# Fitting a minibinder to 6-carboxy-5,6,7,8-tetrahydropterin synthase

How can a binder cover small nonpolar residues when histidines, asparagines and acidic side chains lie right beside them? Burying carbon is generally favorable, but polar groups that lose water need new partners. This site on bacterial 6-carboxy-5,6,7,8-tetrahydropterin synthase poses that problem for a helical minibinder of 83 residues.

Target sequence: MPGIYDICVQDHFAAAHSLRGYDGNCSNLHGHNWVIEAHIRCTKLNQLGMGIDFRDVKGVVKDVLSKLDHTNLNEVAEFGSINPTAENLAKFLYSELSRRLNTEFIKVQKIMVFESPGCGSSYQEI

Starting binder: GLSEKEYLRRLREAEKEIGEDPNVVVEAMVLIIKYVKEGRDIEEIASSEELIEEFLEKYGVEVEDEEEFVKRLQKLLKRVVNQ

In silico complex, binder last:
Amino acid sequence: MPGIYDICVQDHFAAAHSLRGYDGNCSNLHGHNWVIEAHIRCTKLNQLGMGIDFRDVKGVVKDVLSKLDHTNLNEVAEFGSINPTAENLAKFLYSELSRRLNTEFIKVQKIMVFESPGCGSSYQEI
Amino acid sequence: GLSEKEYLRRLREAEKEIGEDPNVVVEAMVLIIKYVKEGRDIEEIASSEELIEEFLEKYGVEVEDEEEFVKRLQKLLKRVVNQ
Repeated sequence: MPGIYDICVQDHFAAAHSLRGYDGNCSNLHGHNWVIEAHIRCTKLNQLGMGIDFRDVKGVVKDVLSKLDHTNLNEVAEFGSINPTAENLAKFLYSELSRRLNTEFIKVQKIMVFESPGCGSSYQEI
Repeated sequence: GLSEKEYLRRLREAEKEIGEDPNVVVEAMVLIIKYVKEGRDIEEIASSEELIEEFLEKYGVEVEDEEEFVKRLQKLLKRVVNQ
């Protein structure tokens, strides 16, 4: 009988960013210890009762975050023309992780990005 | 001086070696980005607690124990410049 299982993997990275075209440029650059949550939906379990191995998901997440870690996000290619907000980071990560993880039975459901404890944004597609 | 990219690479290596507080690492990263862009000498800044204090004040960085934070930040920056 089909069911739905959701799993969550959390990771973090350190990066600086600023908002272009808002109030001022030089005083806006600041850094965060960003936390992300990848929420992944599984509709089938393997023989060990897992939708997907947490280690495999964590490895993919870490590899994607390695492009952002210890950088100025405003100089990362994907943010050359859009501001690296928590919202846009969540959308970027959603796209990258979906490309790497999605299968017939596995779908990245939602990505949450926290720029600080208690301050986060998410992206999902319906 | 070194490029911003090279200083940030060294910061990542220094962080691994020292195991410093993530909040100190973030401010070191921001200091490097801002001051390399302004053409400031990172080696000079790393050698002076006063210049590090000026960075914190200029950018409104508030910490509970500023004296300890400055010492930790200086230690990290010295590791970055002395690779």

Every structure and every effect on binding here comes from computation, not experiment. Each variant makes replacements in the template, meaning the best binder so far.

## Arg12Asn, Val30Leu and Glu43Lys

Binder Arg12, in helix 1, touches target His70 and forms a salt bridge with Asp69. Val30, in helix 2, meets target His30, while Glu43, in helix 3, has no lasting contact. Does replacing all three gain or lose affinity?

It loses predicted affinity. Asn12 gives up Asp69, and the bulkier Leu30 also reaches target Leu29 and Gly31. This variant alone cannot assign blame.

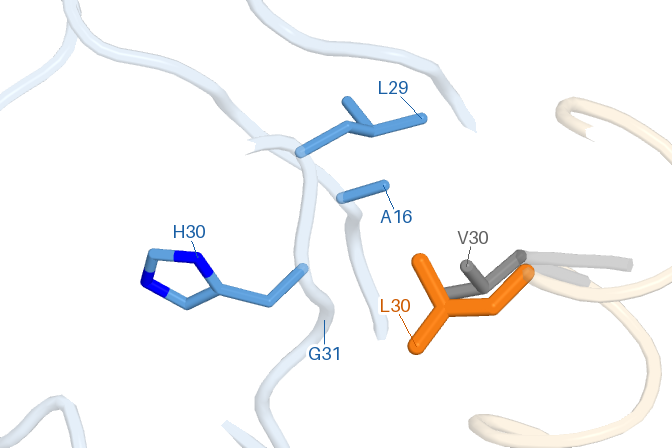
Val30Leu, with the old side chain gray, the new one orange, and target Ala16, Leu29, His30 and Gly31 blue. Throughout, dashed lines are the polar contacts of just the one model drawn; only those that persist from model to model count as bonds in the text.

## Arg12Asn

Would you expect Arg12Asn alone, removing the arginine paired with target Asp69, to loosen the binder's hold?

No, the modelled hold is essentially unchanged. Asn12 retains only target His70, so the salt bridge looks dispensable. The previous loss probably involves Val30Leu, Glu43Lys or the combination.

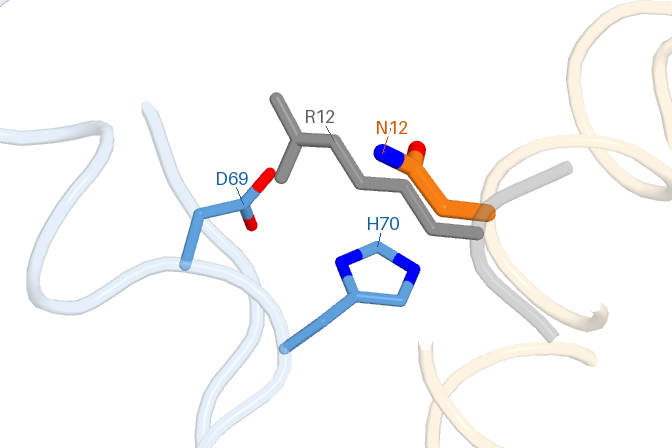
Arg12Asn beside target Asp69 and His70.

## Leu11Thr

Binder Leu11, in helix 1, rests against target His70. Should I expect Leu11Thr to leave binding intact, or change it?

Expect a predicted change for the better, making this variant the template. Thr11 still meets His70. Binder Leu8 and Met29 gain target Thr71, and Val30 gains target Leu29, while Met29 leaves target Ala16 and Asn23 loses its hydrogen bond to target Asn33. The smaller side chain may let the helices settle differently.

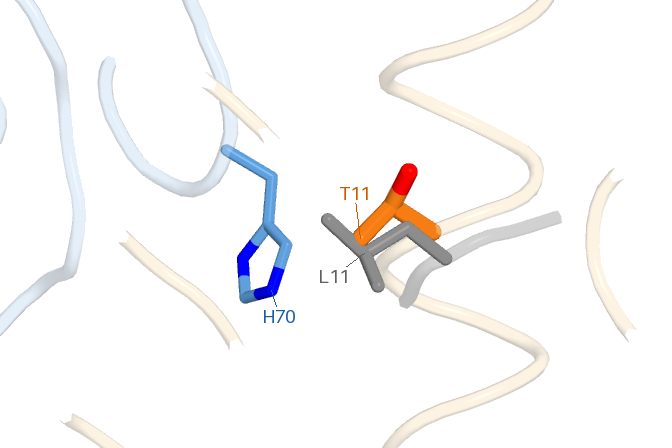
Leu11Thr beside target His70.

## Ile33Glu

Binder Ile33, in helix 2, lies against target Leu29 and Asn72. Does Ile33Glu make a better, worse or equivalent binder?

A far worse one in the prediction, with no reliable placement on the target. The likely cost is putting a charge where a hydrocarbon side chain covers a leucine.

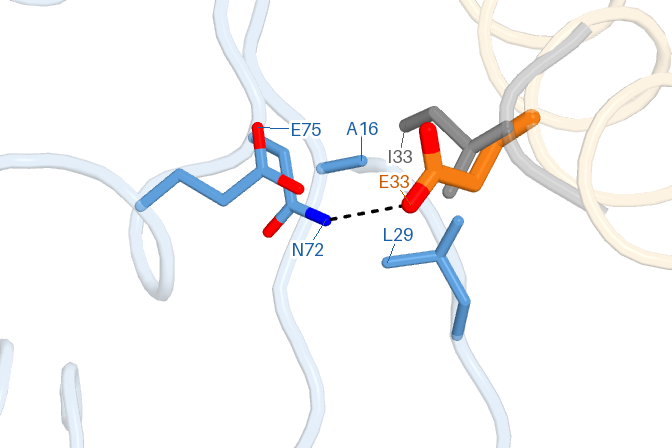
Ile33Glu with target Ala16, Leu29, Asn72 and Glu75.

## Met29Leu

Binder Met29, in helix 2, spans target Ala14, Ala15, His70 and Thr71. Does Met29Leu strengthen the hold?

No, computed binding stays roughly where it is. The leucine keeps Ala14 and His70, which apparently suffices, although binder Val30 loses target Leu29. The template keeps methionine.

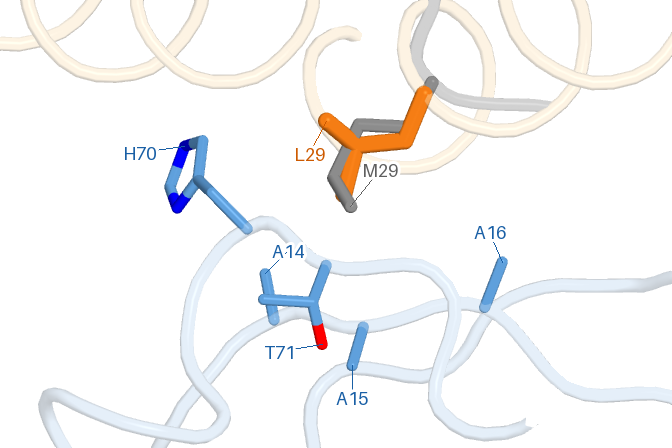
Met29Leu with target Ala14, Ala15, Ala16, His70 and Thr71.

## Leu8Arg

Binder Leu8, in helix 1, touches target Thr71. Does the Leu8Arg variant gain or lose affinity?

It loses a great deal of predicted affinity. Arg8 reaches target His70 and Thr71, and binder Asn23 regains its hydrogen bond, but Met29 loses target Thr71 and Val30 loses target Leu29. A long, charged group may be costly to bury here and may displace its neighbors.

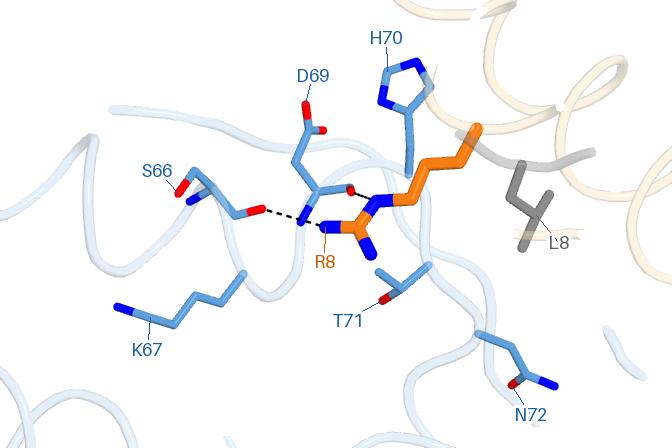
Leu8Arg with target Ser66, Lys67, Asp69, His70, Thr71 and Asn72.

## Lys34Arg

Binder Lys34, in helix 2, leans on target Leu29. Would you expect Lys34Arg to loosen the hold?

No, the predicted hold is about the same. Arginine keeps the contact and adds a hydrogen bond to that leucine's backbone, perhaps merely replacing one made by water.

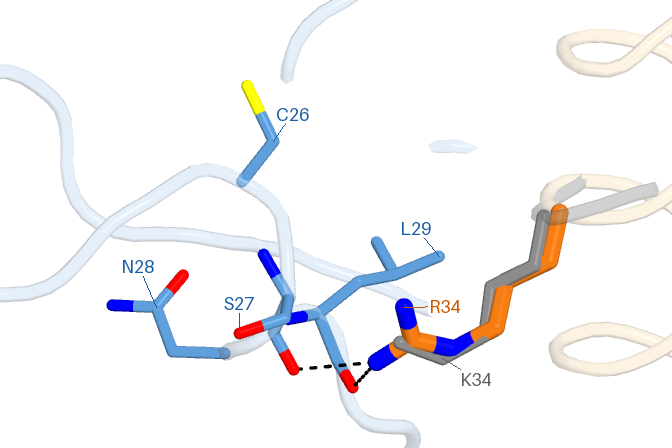
Lys34Arg with target Cys26, Ser27, Asn28 and Leu29.

## Lys34Trp

Should I expect an aromatic replacement for the same lysine, beside target Leu29, to leave binding intact or change it?

It leaves modelled binding intact. Trp34 meets target Cys26 instead, and binder Tyr59 gains target Ser27. The new contacts may offset the lost one.

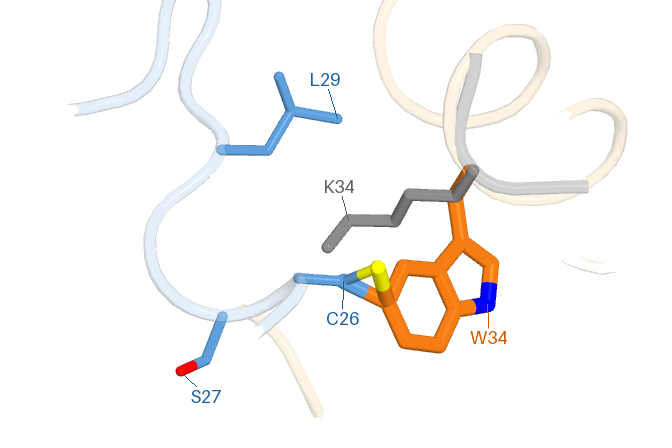
Lys34Trp with target Cys26, Ser27 and Leu29.

## Arg12Gln

Binder Arg12 still touches target His70 and pairs with Asp69. Is the Arg12Gln variant better, worse or equivalent?

Equivalent, by prediction. Glutamine keeps His70 and hydrogen-bonds to Asp69, while binder Asn23 regains target Asn33. Again the positive charge seems unnecessary.

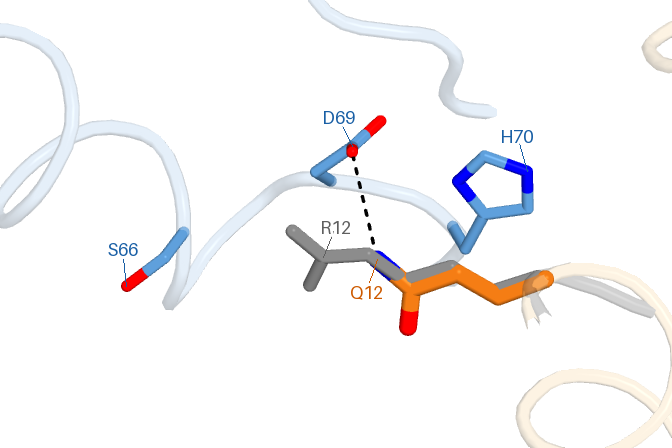
Arg12Gln with target Ser66, Asp69 and His70.

## Pro22Gly

Binder Pro22, in helix 2, only grazes target Asn33. Does Pro22Gly strengthen binding?

No, predicted binding stays about level. The glycine backbone hydrogen-bonds to Asn33, but added flexibility may cancel any benefit.

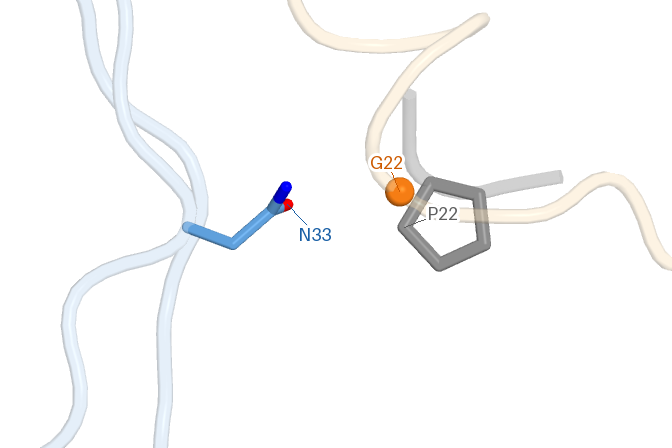
Pro22Gly beside target Asn33.

## Pro22Met

Does trading that proline, at the edge of target Asn33, for a longer methionine gain or lose affinity?

Neither; computed affinity is much the same. Met22 lies against target Ala14 and Asn33, suggesting that extra contact from this position counts for little.

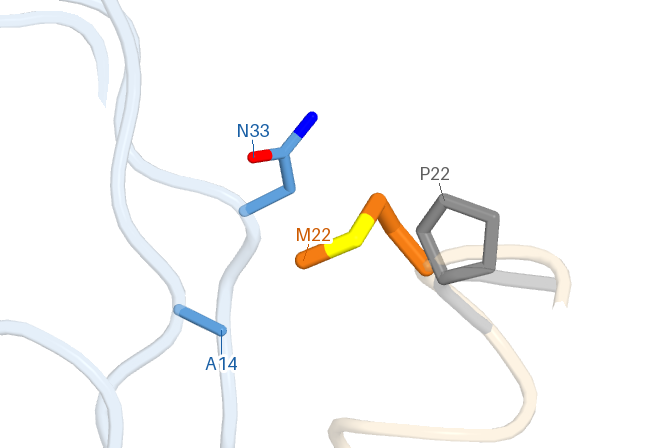
Pro22Met with target Ala14 and Asn33.

## Glu15Leu, Val25Tyr and Met29Val

All three binder residues adjoin target His70. Glu15 hydrogen-bonds to it from helix 1, Val25 brushes it from helix 2, and Met29 covers it along with Ala14, Ala15 and Thr71. Would you expect these replacements to loosen the hold?

Yes, the predicted hold loosens sharply, and no dependable bound arrangement emerges. Tyrosine may crowd the histidine, or valine may fall short of the alanines, but the effects cannot be separated.

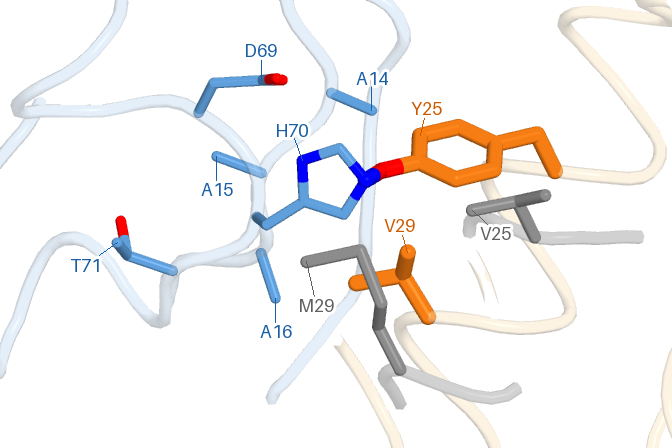
Met29Val and Val25Tyr with target Ala14, Ala15, Ala16, Asp69, His70 and Thr71.

## Thr11Leu, Val25Asn and Met29Leu

Binder Thr11 touches target His70, Val25 skims it, and Met29 spans it and the nearby alanines. Should I expect these replacements to leave binding intact, or change it?

They change predicted binding for the better, and all three enter the template. The restored Leu11 meets His70, binder Leu29 covers target Ala14, Ala15 and His70, and Asn25 has no consistent partner. Binder Leu8 loses target Thr71, and Arg12 its salt bridge.

These contacts do not explain the gain. Since Met29Leu alone is neutral and threonine is favored at position 11 in the starting design, Asn25 is a plausible contributor, though no variant isolates Val25Asn.

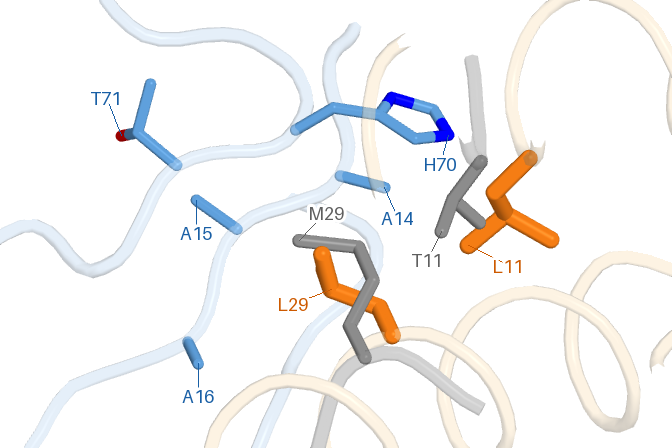
Met29Leu and Thr11Leu with target Ala14, Ala15, Ala16, His70 and Thr71.

## Glu15Ser

Binder Glu15 hydrogen-bonds to target His70. Does Glu15Ser make a better, worse or equivalent binder?

A better one by prediction, and it becomes the template. Serine makes no lasting target contact, but binder Arg12 regains its salt bridge to target Asp69, and Asn23 its hydrogen bond to target Asn33. Holding a glutamate here may cost more than its hydrogen bond repays.

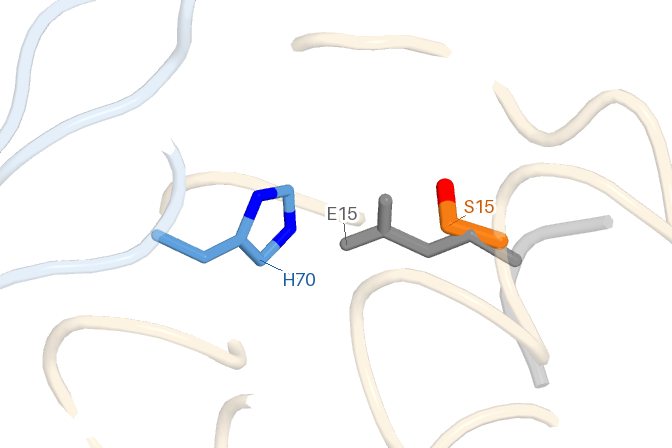
Glu15Ser beside target His70.

## Val26His

Binder Val26, in helix 2, sits against a target strand at Gly31 and His32. Does Val26His strengthen the hold?

No, modelled binding gets far weaker. Histidine keeps both contacts and hydrogen-bonds to the backbone and side chain of target Asn33. However, binder Asn23 loses its own bond there, and Lys37 loses a salt bridge to target Glu75. Glycine allows a close approach, so the larger ring probably shifts the helix.

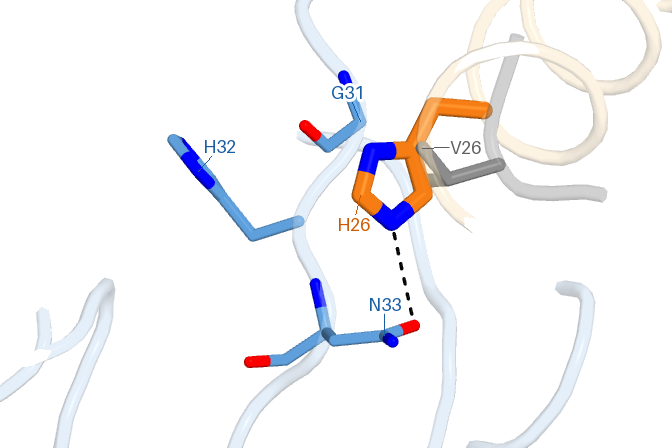
Val26His with target Gly31, His32 and Asn33.

## Arg12Ala

Binder Arg12 again contacts target Asp69 and His70. Does trimming it to alanine gain or lose affinity?

Neither; predicted affinity holds roughly steady. Ala12 touches only His70, reinforcing the inference that the salt bridge adds little.

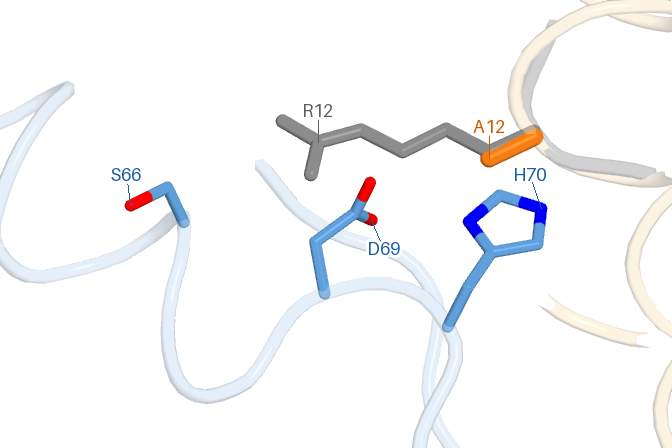
Arg12Ala with target Ser66, Asp69 and His70.

## Val61Ile

Val61 sits in a binder loop without persistent target contact. Would you expect Val61Ile to loosen the hold?

No, the computed hold is effectively unchanged, presumably because isoleucine is similar and does not engage the target either.

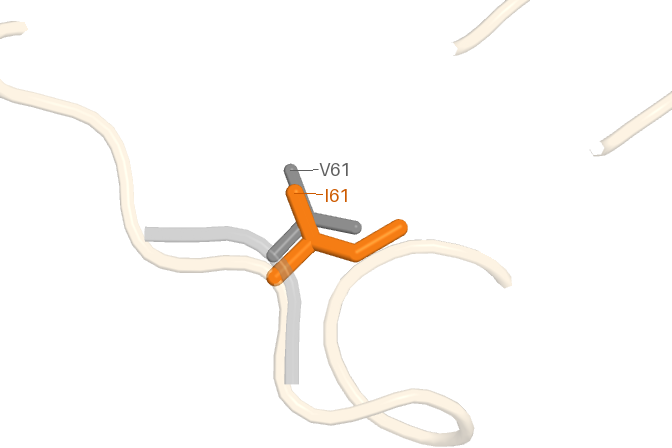
Val61Ile, with no target residue near enough to show.

## Asn25Phe

In the current template, binder Asn25 hydrogen-bonds to target His70. Should I expect Asn25Phe to leave binding intact, or change it?

It changes predicted binding greatly for the worse. Phe25 finds no stable contact, and binder Arg12 loses target Asp69, although Val26 gains target Asn33. The ring cannot replace the amide's hydrogen bond and is probably too bulky.

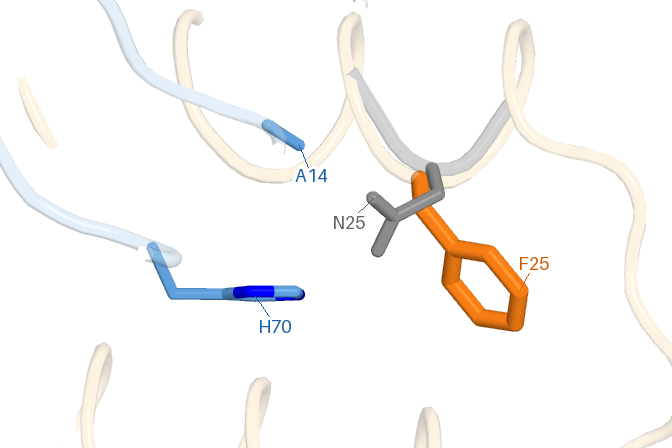
Asn25Phe with target Ala14 and His70.

## What does this target want from a binder?

The best design carries Glu15Ser, Val25Asn and Met29Leu, and is predicted to bind far better than the start.

Final sequence: GLSEKEYLRRLREASKEIGEDPNVNVEALVLIIKYVKEGRDIEEIASSEELIEEFLEKYGVEVEDEEEFVKRLQKLLKRVVNQ

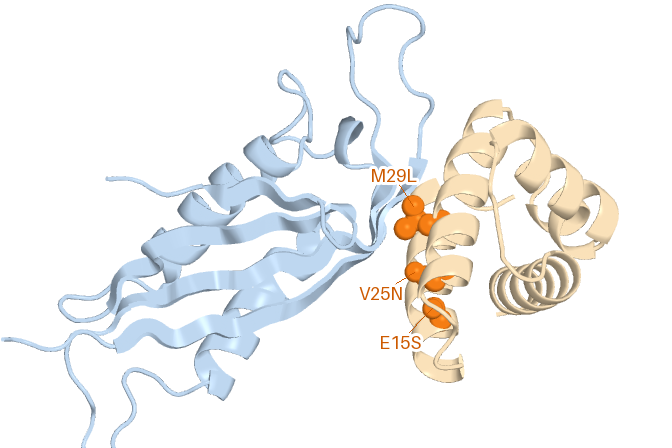
The final complex, with the target pale blue, the binder pale orange and side chains that differ from the start as orange spheres.

The predictions favor a nonpolar face on binder helix 2. Val26 lies over target Gly31 and His32, Val30 over target His30, and Ile33 over target Leu29 and Asn72. At binder position 29, leucine or methionine can cover the target's alanines and His70.

Around that histidine, they favor small polar residues, with serine at binder position 15 and asparagine at 25. Position 11 also touches it, through leucine in the best design, although threonine does better in the starting context. Binder positions 12, 22 and 34 tolerate each single replacement tried, and added hydrogen bonds there bring no clear predicted gain.

The predictions argue against arginine at binder position 8, glutamate at 33 and bulky rings at 25 or 26. They appear to reward a close fit more than extra polar contacts.